# A minibinder against ribosomal protein uS5

The starting design, a 63-residue minibinder, rests two helices and a loop against a strand and neighboring surfaces of its target, the bacterial small ribosomal subunit protein uS5.

Target sequence: MNLTADRRRKRDDFSEPYEERVIYINRVAKVVKGGKNLGFTAIVAVGDKAGRVGVGLGKAREVADAIKKGNEVARSNMKAYPLSDSGRTVPHSVETKYGATRIVLKPAAPGTGVIAGGVVRAILEALGVQDAITKVMGARTPVNVAYATIKALEEMEGLQEVSQRRGVPVERIKSVR

Starting design: HDFGDAPFSKKEAVLIYKVAGNDRELFYEILANAYKDGDIDKYLDLFEEAIEIADEELEEENQ

The two are predicted to dock like this:
Amino acid sequence: MNLTADRRRKRDDFSEPYEERVIYINRVAKVVKGGKNLGFTAIVAVGDKAGRVGVGLGKAREVADAIKKGNEVARSNMKAYPLSDSGRTVPHSVETKYGATRIVLKPAAPGTGVIAGGVVRAILEALGVQDAITKVMGARTPVNVAYATIKALEEMEGLQEVSQRRGVPVERIKSVR
Amino acid sequence: HDFGDAPFSKKEAVLIYKVAGNDRELFYEILANAYKDGDIDKYLDLFEEAIEIADEELEEENQ
């Protein structure tokens, strides 16, 4: 029986419910003396709109391949980040530096929307944030902004983390907010 | 120049728009960043056609 020779995978191994957003494409077309490099760089955000998001950078000669590689990296980088009790916003304000980029992420009331530049907004929306106020200062290259956003999310503490650290029940922490 | 006459083929533009979440604002932001040294206004008909194709395909998928 020659079963292994025809066990080709159909294209269905990518049927994940995750939201994919290309958020930046750069043409890496450097014309140097006597040479050239042609290609694309893509930054892709992948998230489940339920507290998990990843960002990945892909490079390829064709834009479709760059997006595909970025998606693969983003999926491998997906992590869970805490959201507010409502699930609509971030738990608290953070200010973070990544290289020459500074980013501020702040919670916002329902109905505010995600007030952010395109890169930050796409990442936060893929994460499931519906309301947030953000600001980016310093260097605003899309790669740095994307990684600054992820670093800021890594610094967020959920209600469970605050409760454990302070020894205070979650219910009491909620009543103080 | 390395960017050629058309910034993306129609097929590529459809892909980019779909992966941008069928979001016109994000789509044009992506295009502007990709061709900051080029004039994308010359190809607006191409990009609008890509949007129509992708939106029609999304509607067919939702039936």

Binder helix 1 lies against target V63 and A64 and makes a backbone hydrogen bond with target V22, while helix 2 covers target V22 through I25. Residues belong to the binder unless marked as the target's. All structures and outcomes come from comparing computed models, not from measurement.

## Along the target's strand

What happens with E12W/I30L/K36Y, given that E12 rests on target V63, I30 covers target V22, I23 and I25, and K36 grazes target Y24 and N26?

The candidate ranks far lower, and its position on the target becomes uncertain. Bulky tryptophan or differently branched leucine may spoil the fit, but the swaps cannot be judged separately.

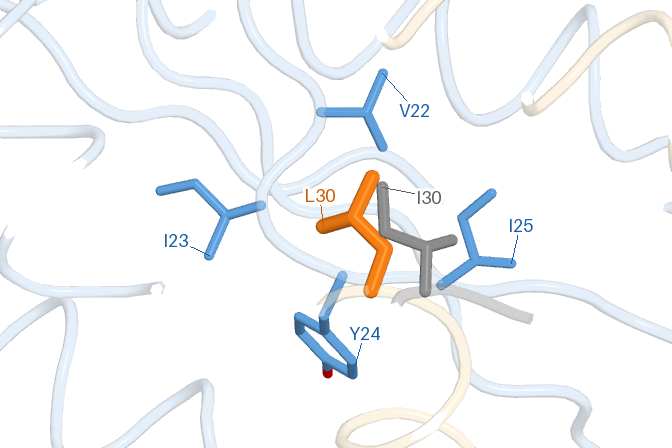
I30L beside target V22, I23, Y24 and I25, with the old side chain gray, the new one orange and target residues blue. The close-ups each come from a single predicted structure, whose polar contacts are dashed; some don't hold up in repeat predictions, and the text doesn't count them.

How does D2Q/N33L fare, when D2 has a backbone hydrogen bond to target R27 and N33 leans on target Y24?

It ranks far worse, with no dependable binding arrangement. Losing a charge or a polar amide could matter, though there are no contacts to check.

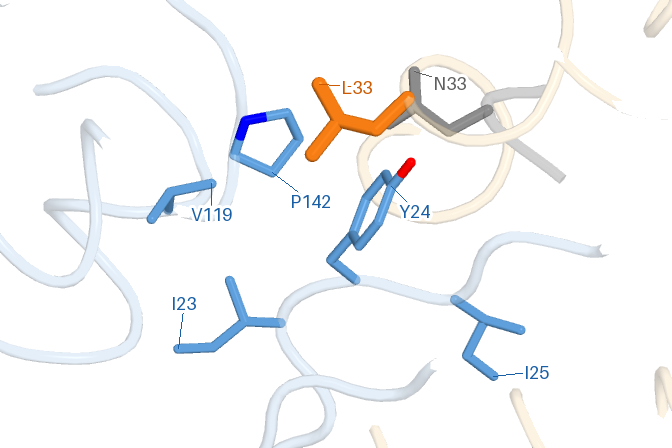
N33L among target I23, Y24, I25, V119 and P142.

G4 has no lasting target contact, while V19 touches target E20, R21 and V22 and supplies the backbone bond to target V22. What does G4Q/V19A do?

It is predicted to stabilize the complex and becomes the working design, the base for further swaps. Q4 brushes target R27; A19 keeps the backbone bond and nestles against target V22 and I67. The smaller side chain may let the helix settle closer.

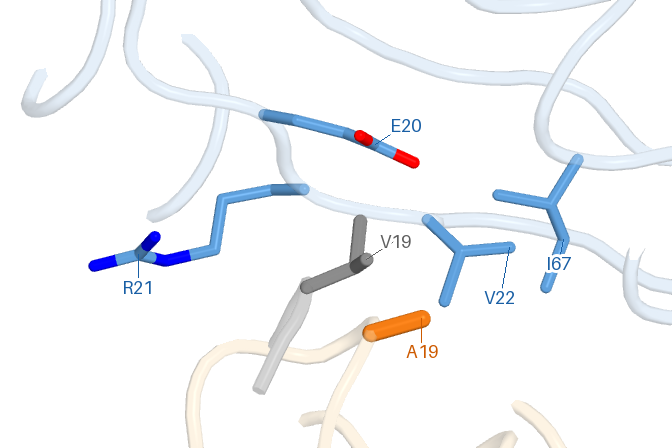
V19A near target E20, R21, V22 and I67.

What about A20S/N22Y/N33Y? A20 skims target R21 and V22, and N22 has no regular partner. N33 touches target Y24 and P142 and hydrogen-bonds to the backbone of target I25.

This candidate ranks higher, and all three swaps stay. S20 gains a backbone hydrogen bond to target R21, Y22 remains unengaged, and Y33 gives up the bond to target I25 but spans target Y24, T141 and P142. Either the new bond or the broad ring could help.

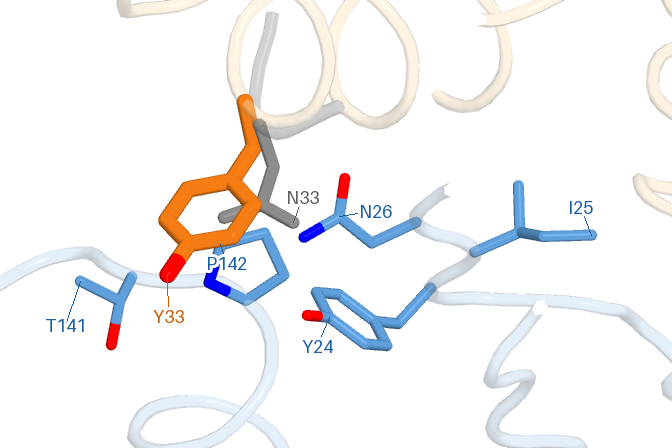
N33Y with target Y24, I25, N26, T141 and P142.

## The charged patch and the periphery

E25 forms a salt bridge with target R121. What follows from E25Y?

The swap is predicted to destabilize the complex. Tyrosine only grazes that arginine, so the loss of paired opposite charges is the likely cost.

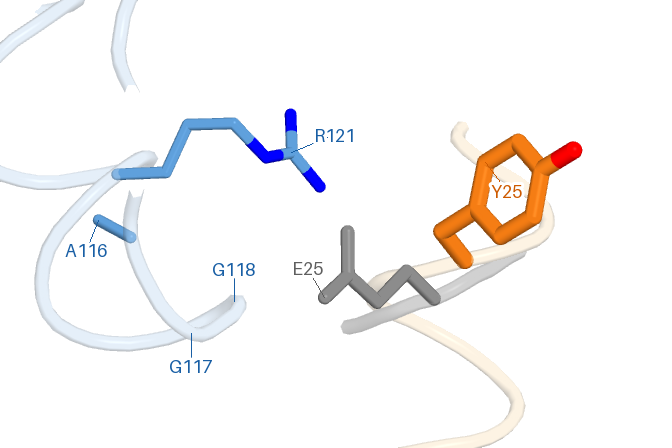
E25Y beside target A116, G117, G118 and R121.

Where does E12N/D23A land, with E12 against target V63 and D23 forming salt bridges to target R21 and R121?

Far lower than the working design, and without a reliable placement. Alanine cannot pair with either arginine, a plausible cause, although E12N may contribute.

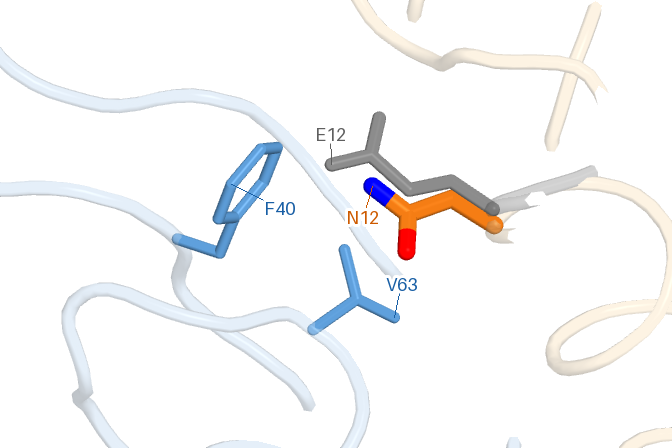
E12N near target F40 and V63.

Neither L31 nor G38 consistently touches the target. What should we expect of L31V/G38Q?

The pair ranks better and is carried forward. Neither new residue engages the target, so contacts do not explain the gain.

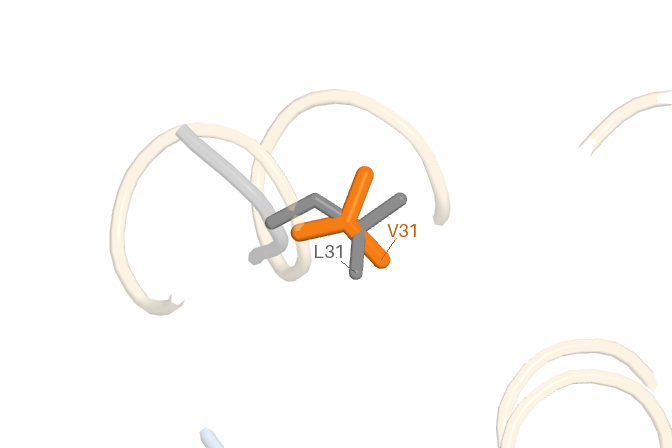
L31V, with no target residue close enough to draw.

## The helices and the leading loop

Q4 now lacks a steady partner, A19 sits against target V22 and I67, and Y33 spans target Y24, T141 and P142. How does Q4E/A19M/Y33N compare?

It ranks worse. E4 stays unengaged, M19 keeps alanine's contacts, and N33 trades target T141 and P142 for the backbone bond to target I25. Crowding by methionine, the added charge or the missing ring could be responsible.

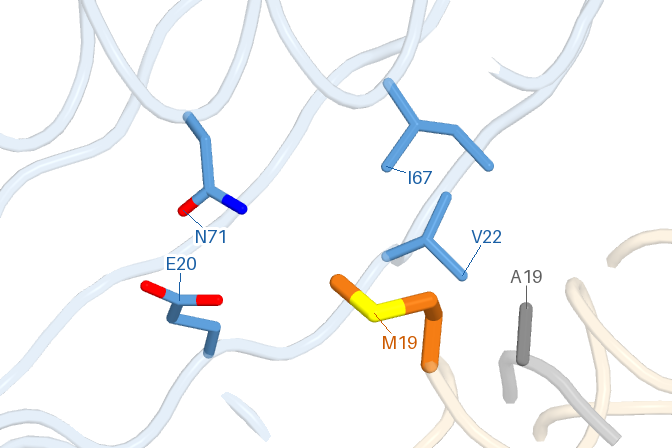
A19M among target E20, V22, I67 and N71.

What comes of F8W/L26I, where F8 lies on target I25 and F40, and L26 fits against target I23, G118 and V119?

The candidate ranks far lower, and its docking is unresolved. Both swaps remain hydrophobic, which suggests that shape matters at one or both sites.

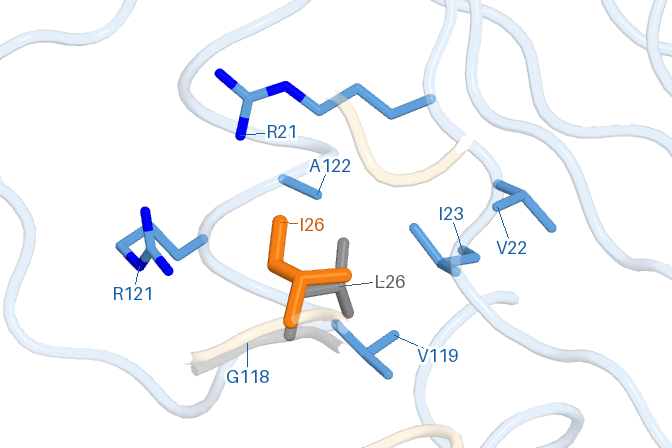
L26I surrounded by target R21, V22, I23, G118, V119, R121 and A122.

And A19F/Y33I, which replaces the alanine against target V22 and I67 and the ring over target Y24, T141 and P142?

It is predicted to destabilize the complex greatly, leaving no trustworthy pose. Phenylalanine may be too large where the two backbones meet, though Y33I could share the blame.

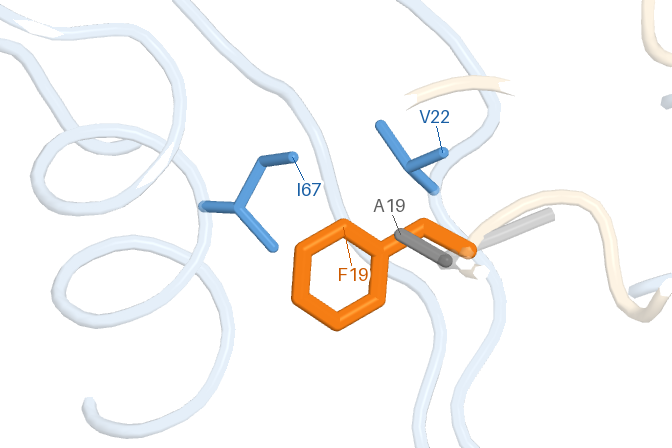
A19F laid onto the earlier design's pose, beside target V22 and I67.

What if Q4G/Y33N restores two starting residues, replacing the unengaged glutamine and that same ring over target Y24, T141 and P142?

The ranking is essentially unchanged, so the working design keeps Q4 and Y33. G4 finds no steady partner, while N33 touches target Y24 and bonds to the backbone of target I25. This hints that the earlier gains owed more to V19A and to A20S or N22Y.

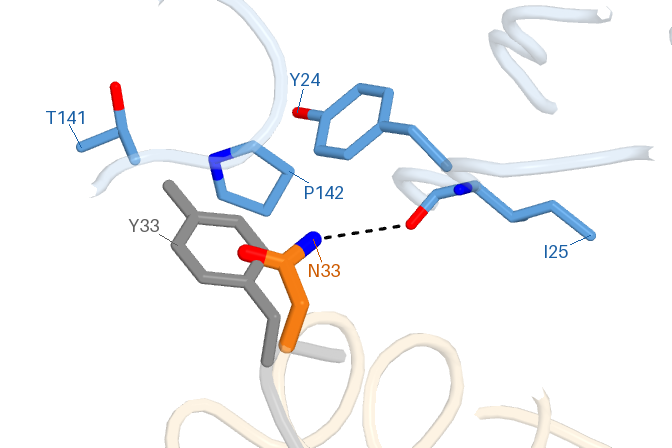
Y33N with target Y24, I25, T141 and P142.

## Around target I23 and G118

L26 meets target I23, G118 and V119, I30 covers target V22, I23 and I25, and V31 has no lasting contact. How does L26F/I30M/V31L turn out?

It ranks far worse, and the binder cannot be placed with confidence. A ring at 26 or a longer chain at 30 may disturb the seating of helix 2.

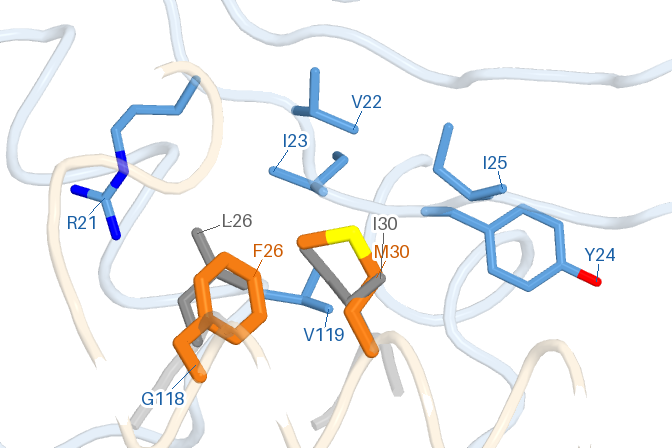
L26F and I30M with target R21, V22, I23, Y24, I25, G118 and V119.

What does P7I/L26I bring, changing a proline that skims target R27 and the leucine on target I23, G118 and V119?

A far lower rank, with no settled arrangement. Both candidates containing L26I fare similarly, suggesting that branching next to the backbone fits poorly here, though neither isolates it.

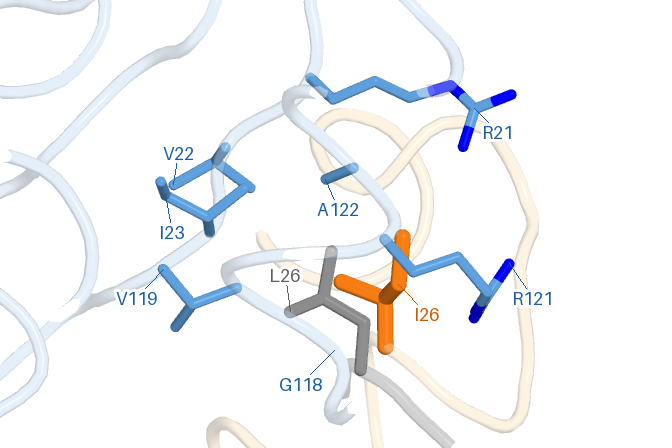
L26I near target R21, V22, I23, G118, V119, R121 and A122.

E12 now touches target F40 and V63, and L26 still meets target I23, G118 and V119. What is the effect of E12D/L26M?

The pair is predicted to destabilize the complex strongly. D12 loses target F40, and M26 loses target V119. Elsewhere, D23 loses its salt bridge to target R21 and its proximity to like-charged target E125, while E29 loses a hydrogen bond to the backbone of target G118. Modest changes in shape apparently shift the neighboring polar contacts too.

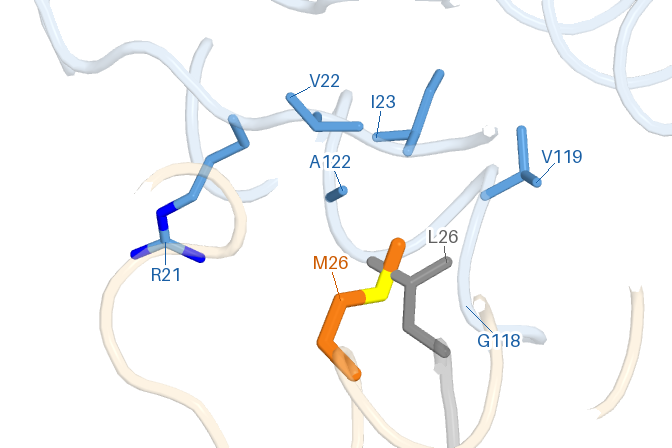
L26M among target R21, V22, I23, G118, V119 and A122.

## Helix 1 near target V63

I16 bridges target I25 and V63. What does trimming one carbon with I16V do?

The candidate ranks lower. Valine only just reaches target V22, I25 and V63, so the extra carbon probably fills space between these hydrophobic side chains.

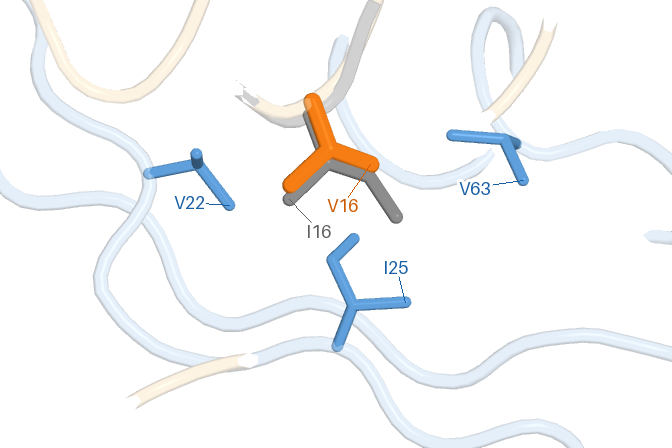
I16V beside target V22, I25 and V63.

How about A13M, at a position with no consistent target contact?

It ranks higher and joins the working design. M13 finds no steady partner either, and I30 loses its contact with target I25, so the contacts leave this gain unexplained.

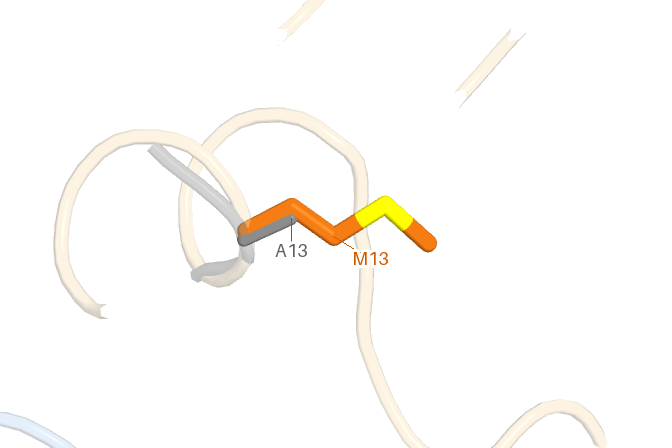
A13M, with no target residue near enough to draw.

## What the target wants

The best design carries G4Q/A13M/V19A/A20S/N22Y/L31V/N33Y/G38Q. It ranks far higher than the start, and its interface is predicted with confidence.

Final design: HDFQDAPFSKKEMVLIYKASGYDRELFYEIVAYAYKDQDIDKYLDLFEEAIEIADEELEEENQ

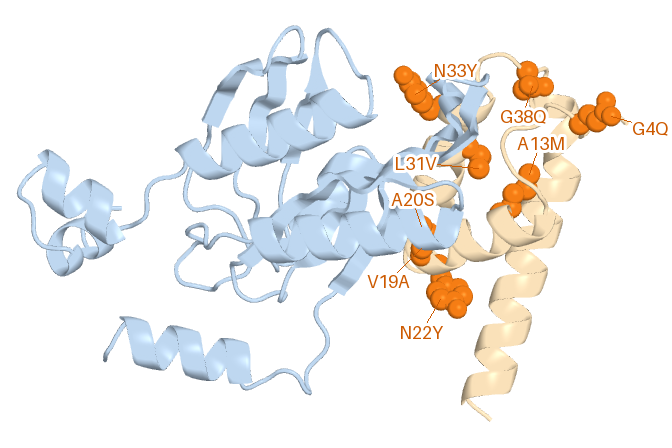
The final complex, with the target pale blue, the binder pale orange and side chains that differ from the start as orange spheres.

The predictions favor a closely fitted hydrophobic center: F8 on target I25 and F40, L15 on target V63 and A64, I16 between target I25 and V63, L26 on target I23 and G118, and I30 on target V22 and I23. Only I16 is tested alone, but every candidate replacing L26, or E12 beside target V63, ranks far lower.

Around that center, they favor small residues at 19 and 20, with backbone bonds to target V22 and R21, and acids at 23 and 25 facing the target's arginines. Hydrogen bonds from E29 to target G118 and from the P7 backbone to target R27 complete the rim. Position 33, on target Y24, appears to accept tyrosine or asparagine.

The models argue against shortening I16 or trading the charge of E25 for a ring. Less directly, they also discourage bulk at 19, removing the charge of D23, and reshaping E12 or L26.